Student: What is the starting design, and how does it sit on its target?

Tutor: It is a 78-residue minibinder against 6-phosphofructokinase from Priestia, possibly just one domain of the enzyme. All structures and outcomes here are computed, and none rests on a binding measurement.

Student: The target sequence is: MMKLGVLTSGGDAPGMNAAIRAVVKTAVYHNMEVMGIEGGYQGLIEGKLYRLTSTDVDYIADKGGTFLKTSRCPEFMKESGRIKALSILKDYGINHLGVIGGEGSCKGTQNLHQLGVIVIGIP

The starting binder is: RSMRVRVTIPKGVDKDDVYAAKYDVVPLILDIFLKSEDDEDAWTKDVLEELKKKIKKALSEALGEDEDDIDVDIEVVP

Here is the predicted structure of the unmutated complex.
Amino acid sequence: MMKLGVLTSGGDAPGMNAAIRAVVKTAVYHNMEVMGIEGGYQGLIEGKLYRLTSTDVDYIADKGGTFLKTSRCPEFMKESGRIKALSILKDYGINHLGVIGGEGSCKGTQNLHQLGVIVIGIP
Amino acid sequence: RSMRVRVTIPKGVDKDDVYAAKYDVVPLILDIFLKSEDDEDAWTKDVLEELKKKIKKALSEALGEDEDDIDVDIEVVP
């Protein structure tokens, strides 16, 4: 069973919830389980992950902000934080990570590439 | 391996149009991204160029902007 983790990163941007909904619906179409990560990279490191079903996201598109929330995570900017994040993702059986928003620096996901990371930066 | 899709759009675009655009574009990206599990050739230059064209077209239609004013950058990280 393939699992996709999804988080939002960076400041508020229009359509974050629409993007989250699209990710969940598309992943489910591909027979994947989706794990929502609350609070961005900080929530990931703290282990704040929960399953998102197709129905969990049916009503979020017209809400403001981001359904998953965001938070700054200075620890993730360090290699030790990224390795910790990788360990947690593996413990949940997550083999793909979707990152929505922010600049999504390619160096910001170093150490995680073995999972298959997709960073989607649409302003 | 990893993929990064960055989009640049003109300033002053209506937020509601951006909402619709994100809903249309994300499936295009994810469909390609997820195919990497079964096919080493899924992320060829031709496939990624076609993805860029589809993203530009979808954004142009959703935002009412010229495709030439929309930039899409796709980076693959092994």

Which parts meet?

Tutor: The binder's first strand pairs with a target strand, with M3, V5 and V7 making backbone hydrogen bonds to the target's V117, V119 and G121. The binder's first helix lies along the target from P14 to H30 and reaches H96. From the binder's second strand, E75 and V77 touch the target's C106.

Student: What happens with Y19D, in the binder's first helix?

Tutor: It comes out ahead in the prediction and becomes the reference. The tyrosine lay against the target's P14 and G15, while the aspartate touches A18. The binder's K22 moves its backbone-directed hydrogen bond from P14 to G15 and also meets A18. A smaller side chain may let the helix settle better.

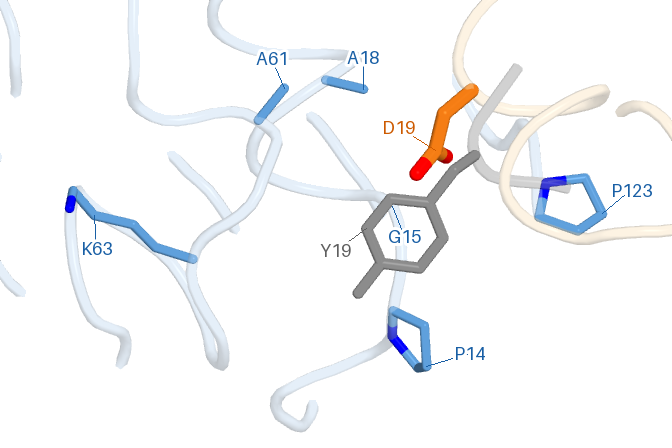
Y19D near the target's P14, G15 and A18, with the old side chain gray, the new one orange and target residues blue. The close-ups each come from a single predicted structure, whose polar contacts are dashed; the text goes by what most predictions agree on, which may be fewer bonds.

Student: With D19 in place, what about L30T, further along that helix?

Tutor: Predicted binding is reduced. Leucine touches the target's V23 and T26, but threonine reaches only T26. It is probably too short and polar for this largely hydrophobic patch.

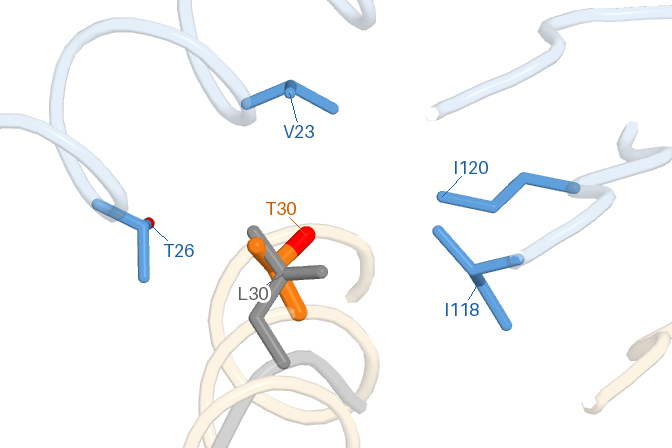
L30T beside the target's V23 and T26.

Student: And L30Q?

Tutor: It falls far behind in silico, with no reliable pose to inspect. Glutamine has the length that threonine lacks but ends in a polar amide, so together they suggest that the target's V23 and T26 suit a nonpolar partner. L30 stays.

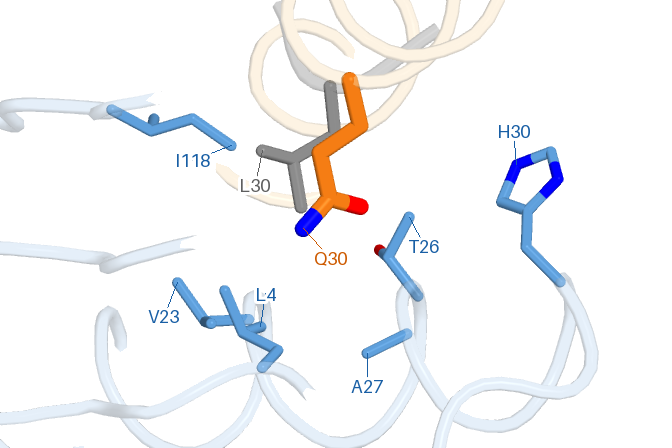
L30Q among the target's V23, T26, A27 and I118.

Student: How does L34A fare, one helical turn on?

Tutor: Predicted binding drops sharply, and the binder has no dependable placement. Leucine spans the target's H30, M32 and H96, a space that alanine's methyl group presumably cannot fill.

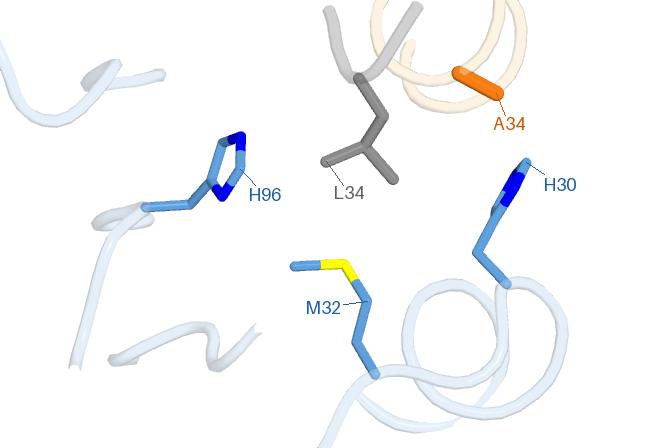
L34A, laid onto the earlier design's pose, near the target's H30, M32 and H96.

Student: What does S2V do in the binder's first strand?

Tutor: Predicted binding is essentially unchanged, so the reference keeps serine. Valine still touches the target's H113 and V117 but gives up the hydrogen bond to H113, which therefore seems dispensable.

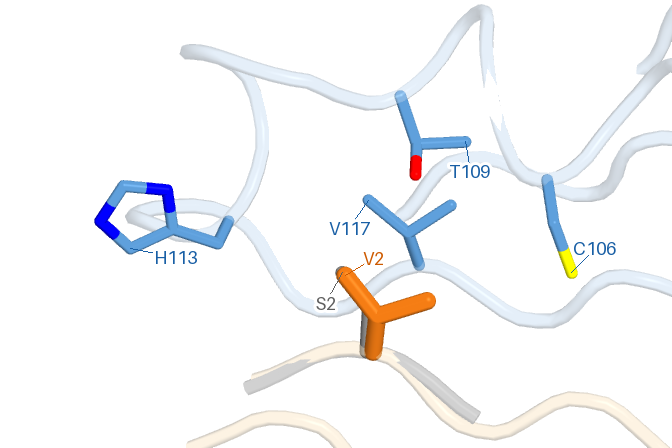
S2V beside the target's H113 and V117.

Student: And V7R, along the same strand?

Tutor: It underperforms badly in silico, and its position on the target is uncertain. Valine pairs with the backbone of the target's G121 and rests against I122. A long, charged side chain probably fits poorly in that hydrophobic spot.

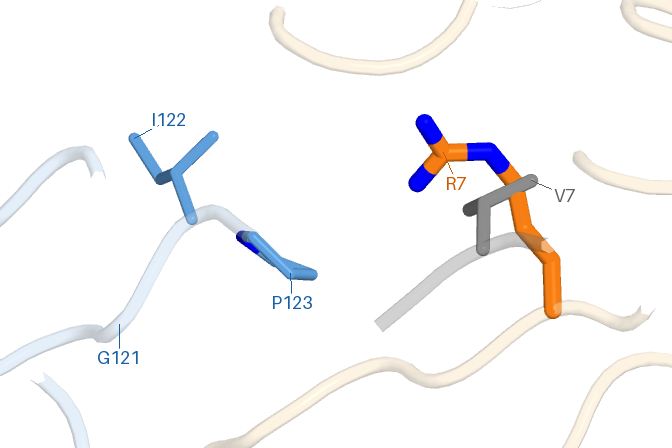
V7R near the target's G121, I122 and P123.

Student: Back at position 2, what about S2L?

Tutor: This step comes out behind in the prediction. Leucine keeps the target's H113 and V117 and adds C106, but loses the hydrogen bond, while the binder's I9 leaves P123 and D19 leaves A18. Valine lacked that bond too and was tolerated, so leucine's bulk may be what shifts the binder.

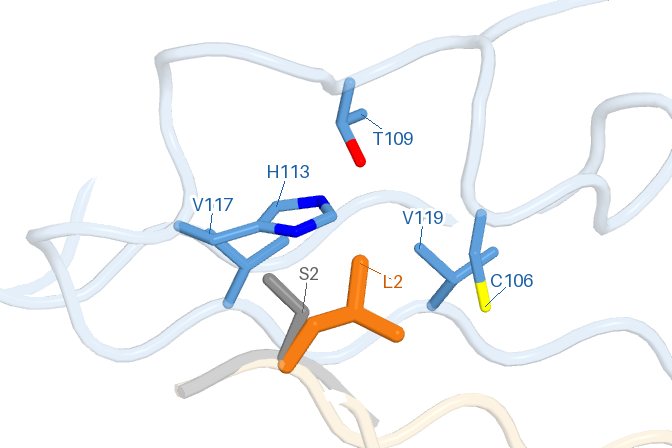
S2L near the target's C106, H113 and V117.

Student: What comes of R4M, also in that strand?

Tutor: Predicted binding is greatly reduced. Arginine touches the target's V119 and hydrogen-bonds to the backbone of G104. Methionine keeps V119 and adds C106, but cannot donate that bond. The target's loop seems to suit a polar tip better than extra hydrophobic contact.

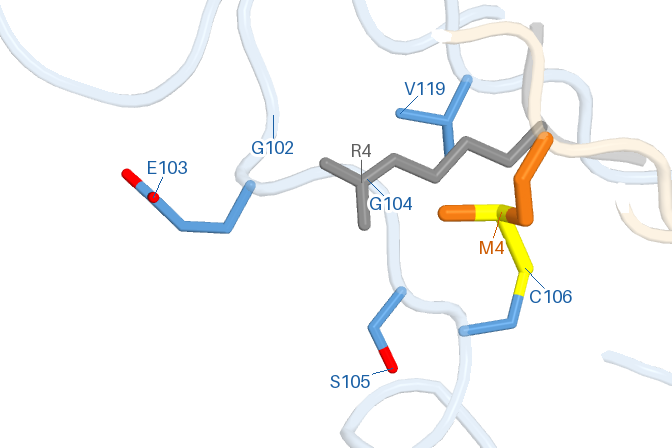
R4M near the target's G104, C106 and V119.

Student: How about L34I?

Tutor: It comes out far behind in the prediction. Isoleucine retains the target's H30 and M32 but misses H96. It is the same size as leucine, so shape is the likely problem: it branches nearer the backbone, which also suits a helix less well.

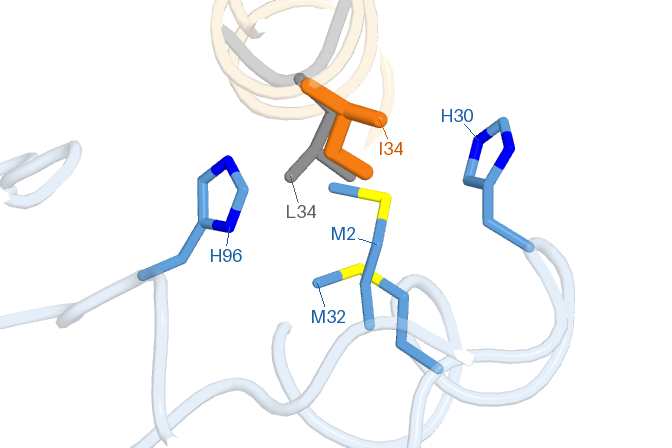
L34I beside the target's H30, M32 and H96.

Student: And E75W, in the binder's second strand?

Tutor: The variant underperforms by a wide margin in silico. Glutamate touches the target's S105 and C106 and hydrogen-bonds to the C106 backbone. Tryptophan makes no lasting contact, and the binder's R4 also loses its bond to G104. A bulky ring seems a poor replacement for a carboxylate that can accept a backbone hydrogen bond.

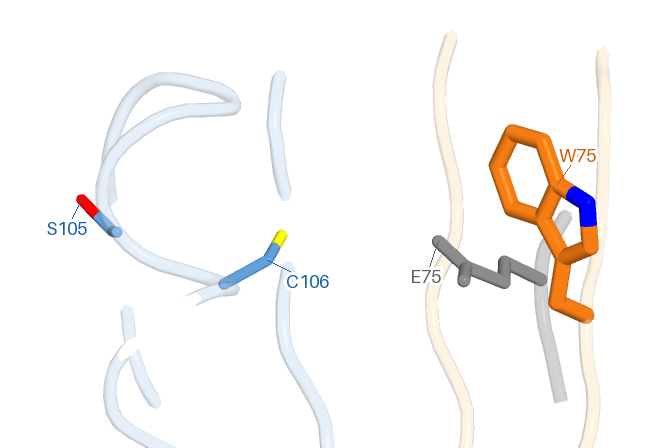
E75W near the target's S105 and C106.

Student: What about F33Y, in the binder's first helix?

Tutor: Predicted binding is improved, and Y19D/F33Y becomes the reference. The ring keeps its contacts with the target's H96, G116, V117 and I118, and now there are hydrogen bonds to H96 and the backbone of G116 and V117. The likely explanation is that the added hydroxyl finds polar partners without displacing the ring.

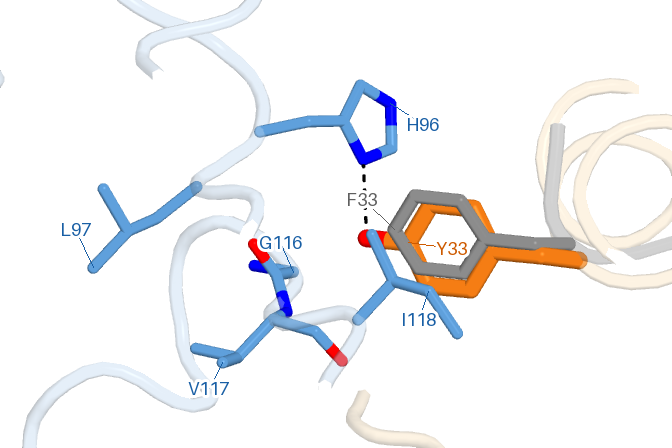
F33Y among the target's H96, G116, V117 and I118.

Student: On that reference, what does V5T do in the paired strand?

Tutor: It falls well behind in the prediction. Valine makes backbone hydrogen bonds with the target's V119 and G121, whereas threonine hardly reaches them, and the binder's R1, S2 and M3 lose contacts too. The shapes are similar, so swapping a methyl for a hydroxyl probably unsettles the strand.

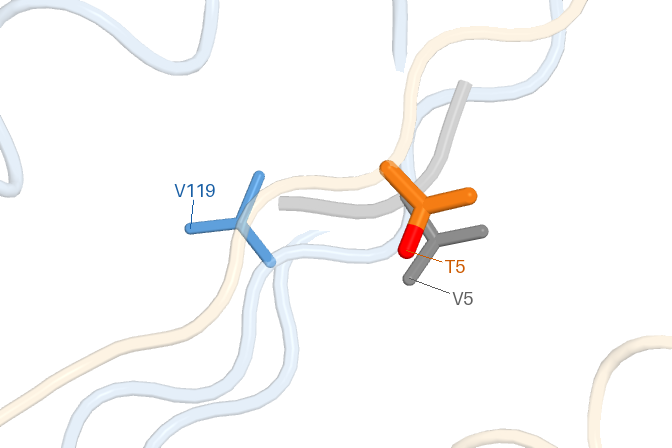
V5T beside the target's V119.

Student: What happens to L34I with Y33 next door?

Tutor: Predicted binding is reduced again, though less steeply. Isoleucine touches the target's H30 and M32 and picks up M2, yet still misses H96. The bond from the binder's Y33 to H96 may soften the loss, but L34 stays.

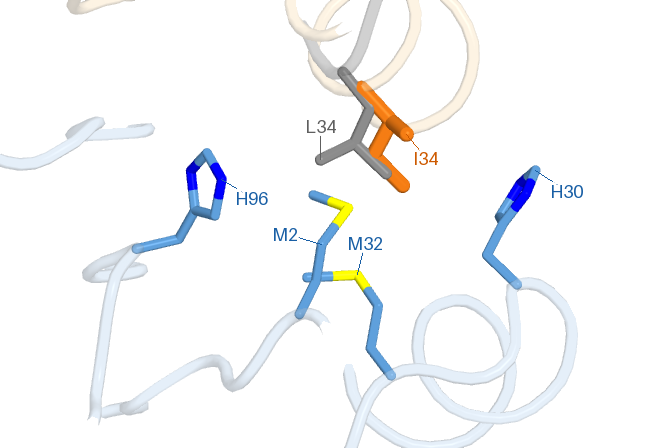
L34I near the target's M2, H30, M32 and H96.

Student: And V25A, earlier in that helix?

Tutor: It underperforms heavily in silico. Valine rests against the target's I122, which alanine only grazes. Removing two methyl groups probably leaves a gap where the binder's helix and strand both meet that residue.

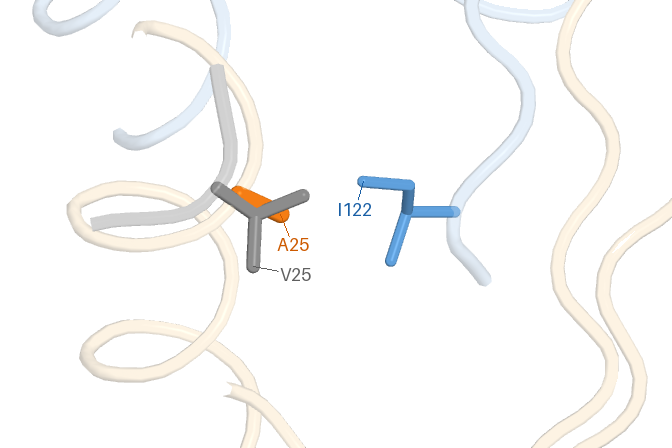
V25A beside the target's I122.

Student: What about D41P, in a binder loop?

Tutor: It comes out behind in the prediction. Neither residue holds a contact with the target, so there is no direct explanation. The binder's K22, V25 and P27 lose contacts with the target's A18, I122 and T26, respectively, perhaps because proline constrains the loop and shifts the helix.

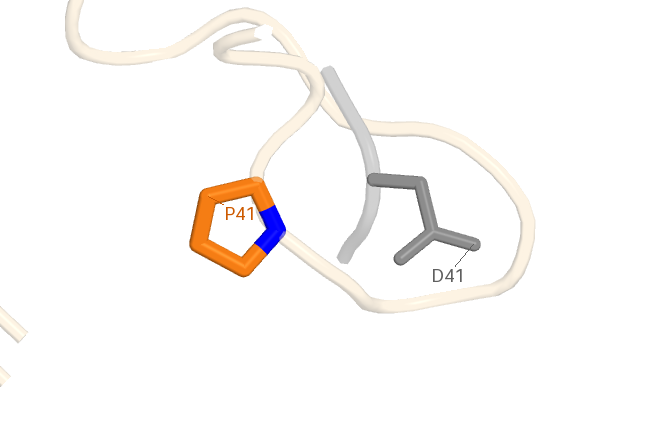
D41P, with the old binder laid onto the new pose and no target residue close enough to draw.

Student: How does M3I fare in the paired strand?

Tutor: Predicted binding is much reduced. Both residues pair with the target's V117 and V119 and touch I118, so the local contacts do not explain it. Elsewhere the binder's R4 gains hydrogen bonds while S2 and K22 lose some. The stiffer, branched side chain may alter how the binder sits.

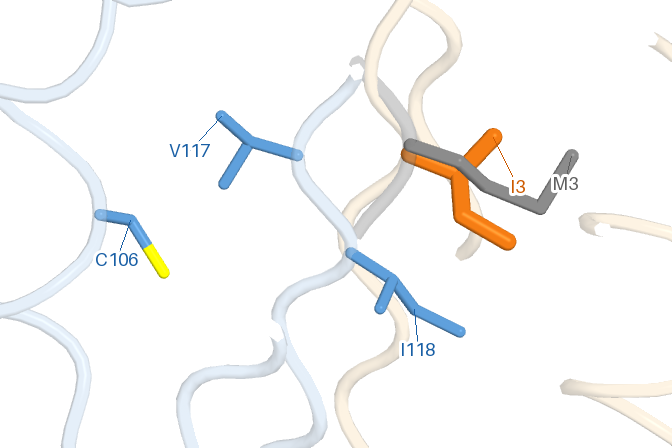
M3I near the target's V117 and I118.

Student: Which design is best overall?

Tutor: Y19D/F33Y, which far outperforms the start in silico and has a confidently predicted interface. Its sequence is: RSMRVRVTIPKGVDKDDVDAAKYDVVPLILDIYLKSEDDEDAWTKDVLEELKKKIKKALSEALGEDEDDIDVDIEVVP

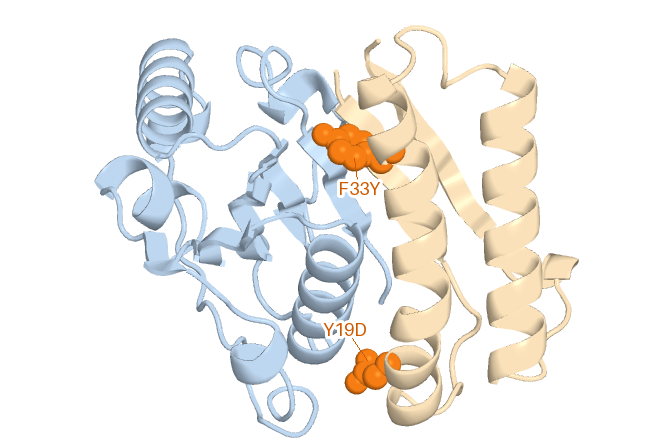
The whole final complex, with the target pale blue, the binder pale orange and the side chains that differ from the start as orange spheres.

Student: So what does this target want from a binder?

Tutor: The predictions favor a strand paired with the target's V117 to G121, carrying methionine at binder position 3 and valine at 5 and 7. Position 2 suits a small residue, serine or valine. Arginine at 4 and glutamate at 75 suit the target's G104 to C106 region better than the hydrophobic replacements tried.

Along the binder's helix, they favor aspartate over tyrosine at 19, valine at 25 against the target's I122, and leucine at 30 by T26. Tyrosine at 33 combines ring contact with hydrogen bonds, and leucine at 34 spans the target's H30, M32 and H96.

They disfavor polar side chains at binder positions 5, 7 and 30, trimming 25 or 34 to alanine, isoleucine at 3 or 34, and proline at 41, even though that position lies off the interface.